Mutating a minibinder against a DUF402 domain-containing protein

The target is a DUF402 domain-containing protein from Pseudonocardiaceae.

Target sequence: MTGTSEAAGEIRFHFRLRPLAEVAHWDGRLHWFGLTDGWYRIEVDGHKLFHHGEAHSPVDYYVVRLWEDVQELFPALLEPVPADLADRMTSDQKAWYGRDLEGVDEALDWYSGHLMNTSYLPGVLSVLWWRSVDGDRDTITVDWRHSRAGAWVCAEPGRGRATVSTEAFLRAVEEFDRELIDAMGRRIAEVEAGGVAADVELDLEQLRQEHQLRARSLATAMRRVPATDWTAVREGVARIFGTR

Starting binder: MRHKSNLELIKQAENPELKELIRKFARKHRMLIAGMPEVRQELYDVYMELKEKFGEAPEMKDIKYHYHQVTH

Here is the predicted structure of the unmutated complex.
């Protein structure tokens, strides 16, 4: 008999940058954000988040958005959900937002801080992340639900849930960050070597400065300290859900 | 890179009309992020009212998506 339980799922943030010659010139300019033009997808436990079309293609968009969306989950994502609030993470989102109530702003802000902000895409996929710590078990759960947007941004399956160890999640985020920053370092070198059309507005010094700033972004995000007012959050949750 | 949260903006607003508009924005923005796209038009209307009346509004991410789609 083994006392070891299999808790590990796998998670990976996949991306590919569009060949530089094919990158669109954003408003006649080319800057770090625009240079991340490419494709991305999240894969968790074999489930594909963010794909589109009948071929289940990755999202064709600026990879920097996924990278920023993940980082904006900190610190809320890393602060474990208290056991008395855990069941509310899976509550119907219409229950959370369905009534305009007083005294609930802290609860709504806390809950919503666990939602990945993909509102810039035409199909909105609800992607909710939270951390649970129960004894030695330290996990992150992702719960996704899509509102139908034709063949645009969706998930496979369209609604689901997966749990990975917190360690596996953080490793995947750090690997994504390293891979994107390294790929952008190489892309900036390609731009410097004359890889763009002569009529494109480009400020190489600003591009390099932004690259250095972004290279430190994840470390900064991970050092953020949550300032959650648990009394206000719990009071708001009680108001939203009404029956204790 | 990190902007003030909607909660921080609500707490800091001293003008009652501004505070109420930010609360309305925050509620609709949270609904959109949670997968309720039917609020998008009302959210944009509140965003524009904030910009017109107070010269600024909380961050919204969606402006660049349309550009990307028409160029690719």
């Amino acid at each position: 008999m083994t006392g070891t339980s299999e808790a590990a799922g796998e998670i990976r943030f996949h991306f590919r940058l569009r060949p530089l010659a094919e990158v669109a010139h954003w408003d006649g300019r080319l800057h770090w954000f625009g240079l991340t033009d490419g494709w991305y997808r999240i894969e968790v436990d074999g489930h594909k988040l963010f794909h589109h079309g009948e071929a289940h293609s990755p999202v064709d968009y600026y990879v920097v958005r996924l990278w920023e969306d993940v980082q904006e989950l900190f610190p809320a994502l890393l602060e474990p959900v208290p056991a008395d609030l855990a069941d509310r993470m899976t509550s119907d989102q219409k229950a959370w937002y369905g009534r305009d109530l007083e005294g609930v702003d802290e609860a709504l802000d806390w809950y919503s801080g666990h939602l990945m902000n993909t509102s810039y895409l035409p199909g909105v996929l609800s992607v909710l992340w939270w951390r649970s710590v129960d004894g030695d078990r330290d996990t992150i759960t992702v719960d996704w639900r899509h509102s139908r947007a034709g063949a645009w941004v969706c998930a496979e399956p369209g609604r689901g849930r997966a749990t990975v160890s917190t360690e596996a999640f953080l490793r995947a985020v750090e690997e994504f960050d390293r891979e994107l920053i390294d790929a952008m370092g190489r892309r900036i070198a390609e731009v410097e070597a004359g890889g763009v059309a002569a009529d494109v507005e480009l400020d190489l010094e600003q591009l390099r400065q932004e690259h250095q700033l972004r290279a430190r972004s994840l470390a900064t995000a991970m050092r953020r300290v949550p300032a959650t007012d648990w009394t206000a959050v719990r009071e708001g949750v009680a108001r939203i859900f009404g029956t204790r | 890179m990190r902007h003030k949260s909607n909660l921080e903006l609500i707490k800091q607003a001293e003008n009652p009309e501004l505070k109420e508009l930010i609360r309305k924005f925050a509620r609709k923005h949270r609904m959109l992020i949670a997968g309720m796209p039917e609020v998008r038009q009302e959210l944009y209307d509140v965003y524009m009212e904030l910009k017109e009346k107070f010269g600024e509004a909380p961050e919204m991410k969606d402006i660049k998506y349309h550009y990307h789609q028409v160029t690719h």

Every structure and every change in binding described here is computed, not measured.

1. Problem: The starting binder is the template, and its loop residue R2 grazes the target's R224. Does R2E compromise recognition of the target? Solution: No, predicted recognition is unaffected. E2 finds no lasting partner, so offering R224 an opposite charge brings no evident benefit. The template is kept.

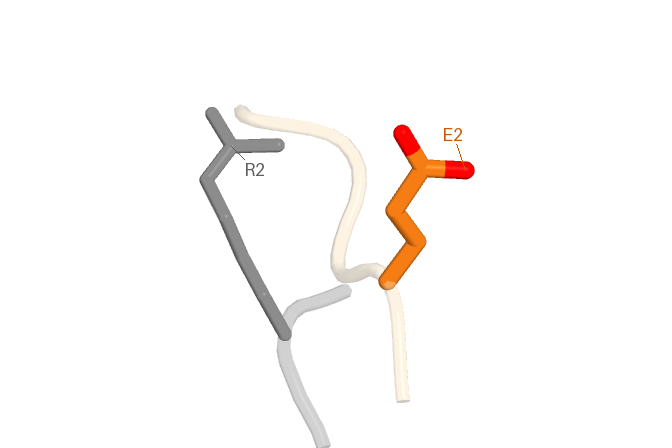
R2E, with the old binder overlaid on the new pose and no target residue near enough to draw; close-ups show the old side chain in gray, the new in orange and target residues in blue. In every panel, a dashed line is a polar contact in that particular model; the description keeps to bonds found in a majority of the models.

2. Problem: H68, in the binder's helix 4, rests against the target's Y62. Does H68N make the binder bind better? Solution: No, predicted binding stays about the same. N68 loses the contact, while the binder's Y67 settles against the target's Y61 and P122, perhaps compensating. The binder's E20 also nears the like-charged target D100. The mutation is dropped.

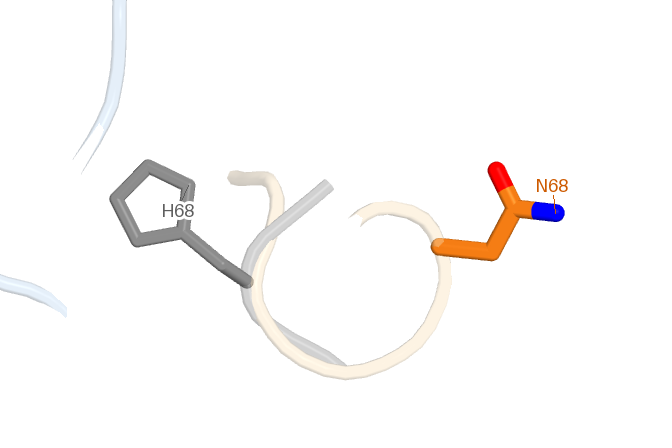
H68N, with the old binder overlaid on the new pose and no target residue within drawing range.

3. Problem: P37, in the binder's helix 3, lightly brushes the target's V124 and S147. What happens to affinity when P37E is introduced? Solution: Predicted affinity falls sharply, and the variant cannot be placed reliably on the target. Any explanation is therefore tentative: proline may shape the start of the helix, or a charge may be unwelcome beside the nonpolar V124. P37 stays.

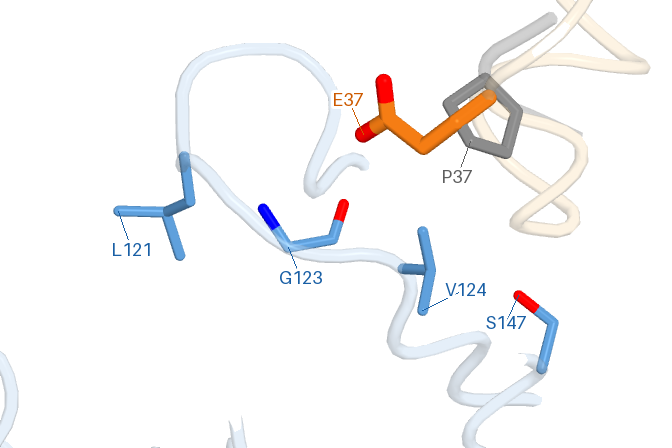
P37E beside the target's L121, G123, V124 and S147.

4. Problem: R40, in the binder's helix 3, hydrogen-bonds to the backbone of the target's S119. Does R40H compromise recognition? Solution: No, modelled recognition is essentially unchanged. The shorter histidine makes no stable contact, while the binder's R23 gains packing against the target's D105. The bond to S119 appears dispensable, but the template stands.

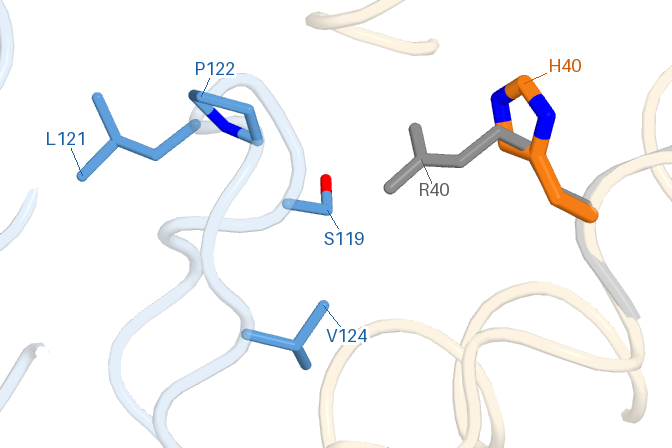
R40H near the target's S119, L121, P122 and V124.

5. Problem: Q69, in the binder's helix 4, lies against the target's W152. Does Q69E improve binding? Solution: No, computed binding stays about level. E69 only skims W152, and the binder's D62 leaves the target's Y120, suggesting that neither contact matters much in this pose. Q69 is retained.

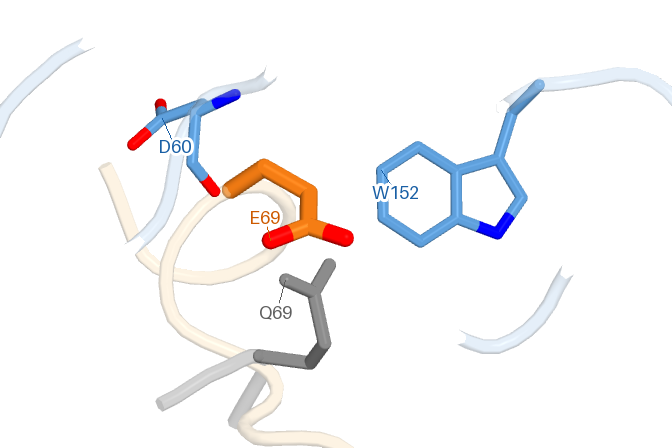
Q69E near the target's D60 and W152, with the old binder overlaid on the new pose.

6. Problem: K64, in the binder's helix 4, has no regular partner on the target. What happens to affinity with K64F? Solution: Predicted affinity holds steady. The new ring packs against the target's W26 and R65, but the binder's D62 comes away from the target's Y120. The gain and loss may cancel, or both may be minor. The template is unchanged.

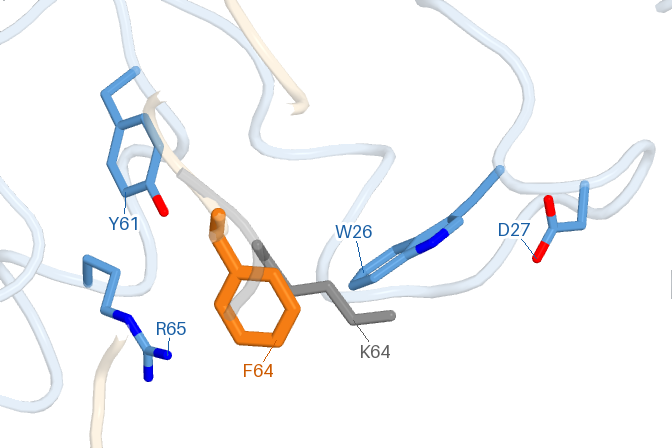
K64F with the target's W26, D27, Y61 and R65.

7. Problem: R30, in the binder's helix 2, packs against the target's Y97, L108, D109 and S112 and forms a salt bridge with D109. Does R30Y compromise recognition? Solution: No, predicted recognition improves greatly. Y30 keeps the same neighbors and hydrogen-bonds to D109. A rigid aromatic ring probably suits the nonpolar surfaces of Y97 and L108 better than a flexible, charged chain, while the hydroxyl still satisfies the aspartate. Nearby, the binder's R27 trades packing on the target's D100 for a salt bridge and bonds to the target's R99 backbone. The binder's R23 gains packing on the target's D105, and its D62 leaves the target's Y120. This variant becomes the template.

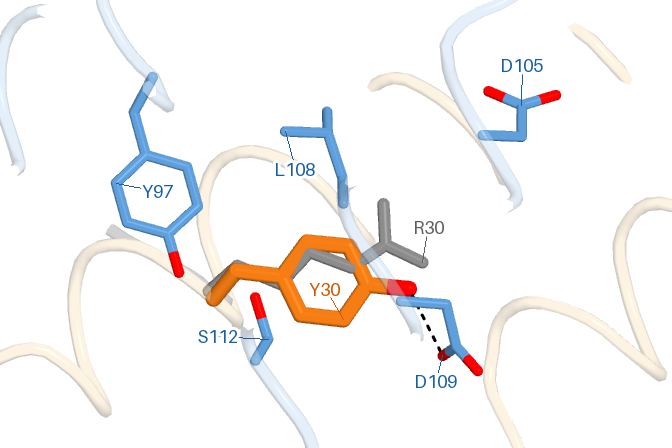
R30Y among the target's Y97, D105, L108, D109 and S112.

8. Problem: P58, in the binder's helix 4, makes no persistent contact with the target. Does P58E make the binder bind better? Solution: Yes, predicted binding goes up. E58 has no steady partner either, but the pose shifts. The binder's R27 exchanges the target's R99 backbone for that of L101 and forms a salt bridge with the target's D105. The binder's Q69 backbone bonds to the target's R65, and the binder's K61 is no longer close to that like charge. The benefit seems indirect, perhaps because removing proline lets helix 4 settle differently. The template now carries R30Y and P58E.

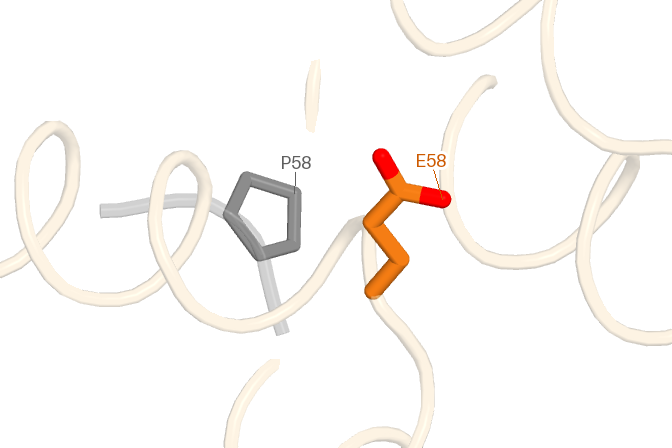
P58E, with the old binder overlaid on the new pose and no target residue close enough to show.

9. Problem: A34, in the binder's helix 2, touches the target's Y97, and its backbone hydrogen-bonds to the target's S126. What happens to affinity with A34G? Solution: Computed affinity hardly moves. G34 gives up Y97, keeps S126 and adds a backbone bond to the target's Q93, which may offset the missing methyl group. The template keeps A34.

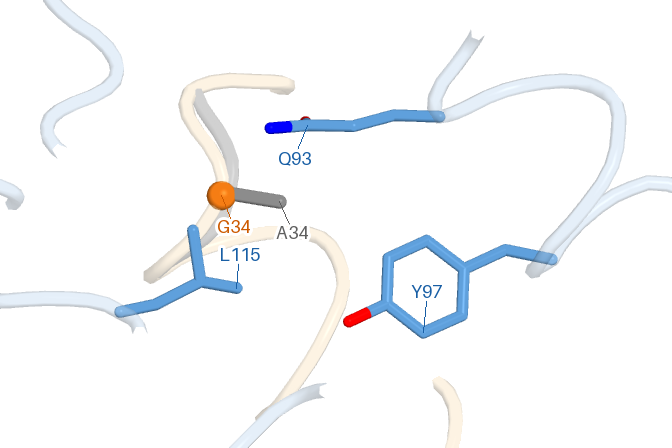
A34G beside the target's Q93, Y97 and L115.

10. Problem: L32, in the binder's helix 2, leans on the target's S119. Does L32V compromise recognition? Solution: No, predicted recognition is unaffected. The shorter valine scarcely reaches S119, suggesting that leucine's packing against this small polar residue contributes little. The mutation is not carried forward.

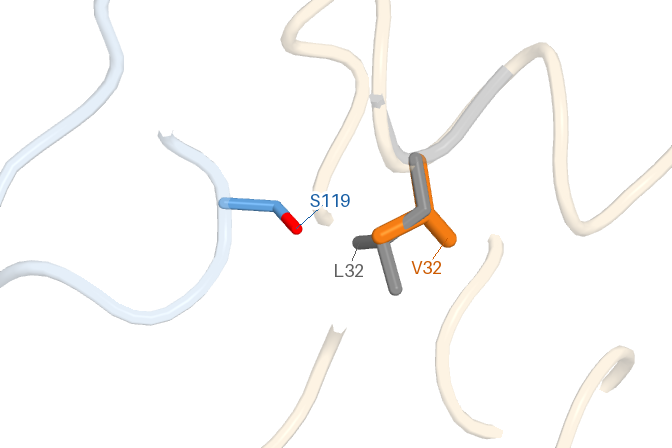
L32V next to the target's S119.

11. Problem: In the template's present pose, the binder's Q69 hydrogen-bonds through its backbone to the target's R65 and N117, and also bonds to the target's E68. Does Q69G improve binding? Solution: No, the variant is predicted to bind worse. The pose shifts and G69 holds no stable contact. The binder's V70 leaves the target's S119, and its H72 loses backbone bonds to the target's Y61 and R65. Glycine could in principle make the same backbone bonds, so its flexibility probably loosens the end of helix 4. Q69 stays.

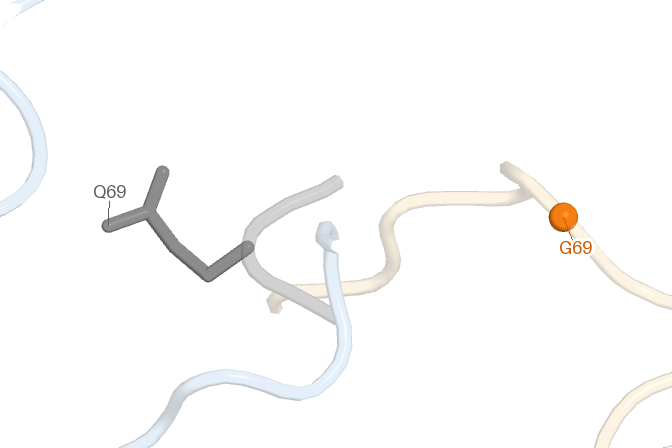
Q69G, with the old binder overlaid on the new pose and no target residue near enough to draw.

12. Problem: The template's Q69 still engages the target's R65, E68 and N117. What happens to affinity with Q69R? Solution: Predicted affinity holds steady. R69 preserves the backbone bonds and forms salt bridges with the target's E68, D69 and E72, but sits near the target's positive R65. Repulsion and the cost of shedding water may cancel the gain. Taken with glycine, this suggests that supporting the backbone matters more here than charge. The template remains.

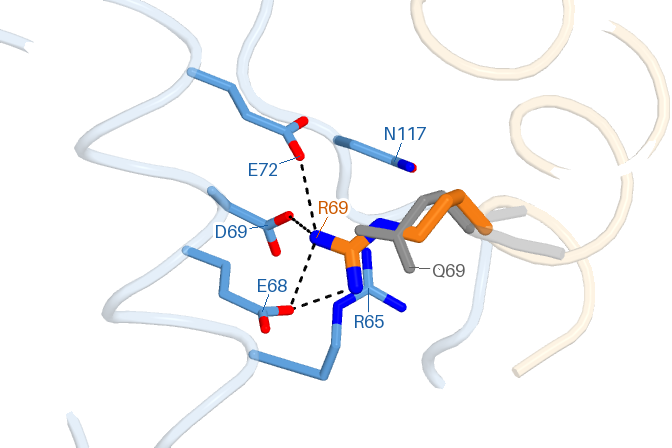
Q69R with the target's R65, E68, D69, E72 and N117.

13. Problem: M36, in the loop after the binder's helix 2, packs against the target's Q93, K94 and Y97. Does M36F compromise recognition? Solution: No, modelled recognition is much the same. F36 keeps Q93 and K94 but loses Y97, so either large nonpolar side chain seems adequate. M36 is kept.

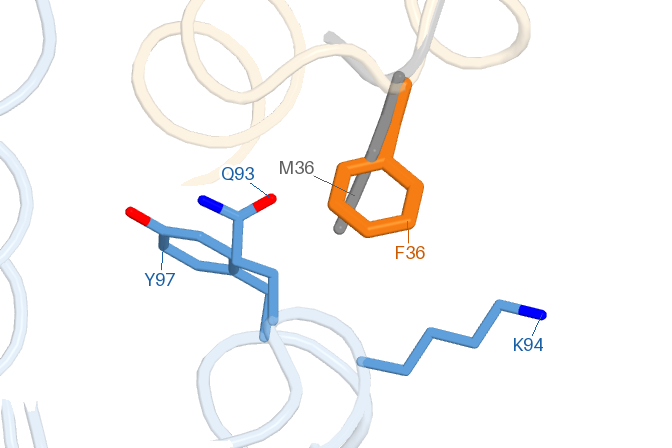
M36F against the target's Q93, K94 and Y97.

14. Problem: E8, in the binder's helix 1, has no consistent contact with the target. Does E8T make the binder bind better? Solution: No, predicted binding stays about the same. T8 also lacks a partner, which probably explains the tolerance. The binder's Q69 loses its bond to the target's E68 at no apparent cost. The template is unchanged.

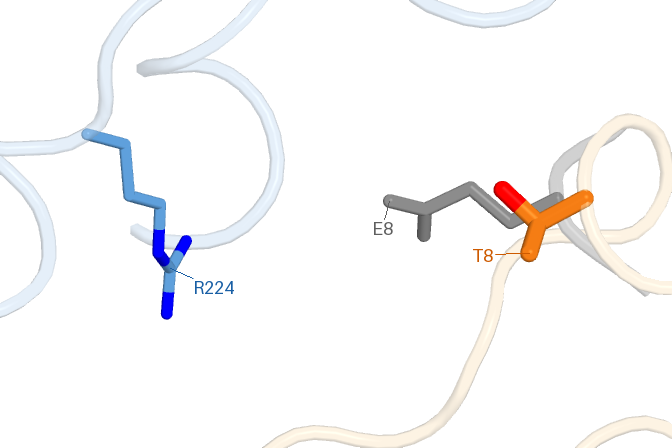
E8T with the target's R224.

15. Problem: H72, at the binder's C-terminus, hydrogen-bonds through its backbone to the target's Y61 and R65. What happens to affinity with H72W? Solution: Computed affinity stays level. W72 packs against the target's W26 and F33 and keeps the Y61 bond, but loses the one to R65. The added aromatic contact may merely balance that loss, and the mutation is not adopted.

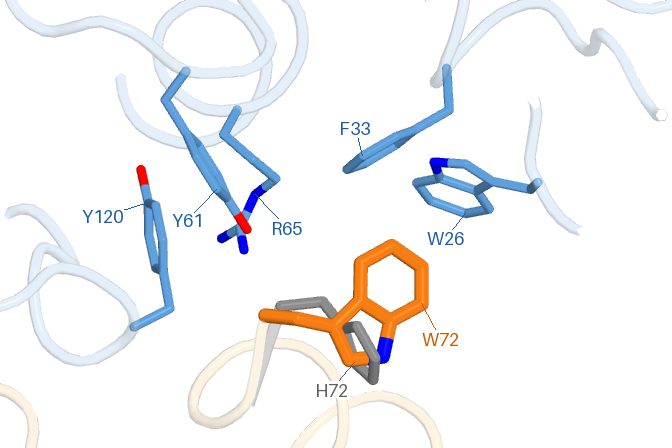
H72W among the target's W26, F33, Y61, R65 and Y120.

The best design carries R30Y and P58E. It is predicted to bind far better than the starting binder, with a confidently modelled interface.

Final binder: MRHKSNLELIKQAENPELKELIRKFARKHYMLIAGMPEVRQELYDVYMELKEKFGEAEEMKDIKYHYHQVTH

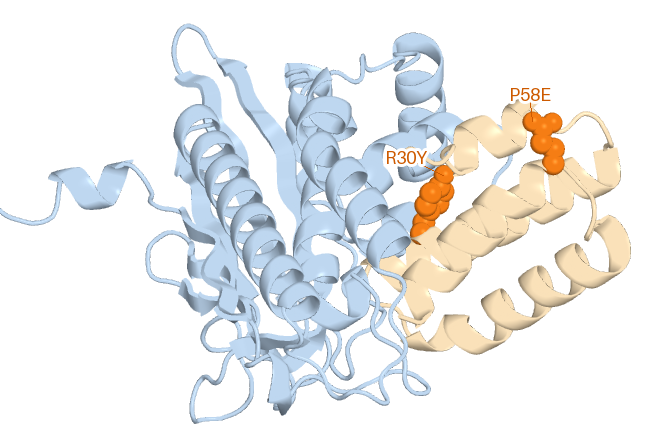
The final complex, with the target pale blue, the binder pale orange and the side chains that differ from the start as orange spheres.

The predictions favor an interface centered on the binder's helix 2. Position 30 does best with tyrosine, whose ring meets the target's Y97 and L108 while its hydroxyl bonds to D109. Around it, the binder's M31, A34 and M36 cover the target's Y97, and its L7 and I33 add nonpolar packing. The binder's positive K11, R23 and R27 pair with the target's acidic E106, D105 and D100. Of these supporting positions, only 34 and 36 are varied, and both tolerate the change.

At the other end, the predictions favor glutamate over proline at binder position 58, and glutamine or arginine at 69, whose backbone meets the target's R65 and N117. They argue against glycine at 69 and especially against replacing P37 with glutamate. Extra aromatic contacts from binder positions 64 or 72, and extra salt bridges from 69, bring no predicted gain.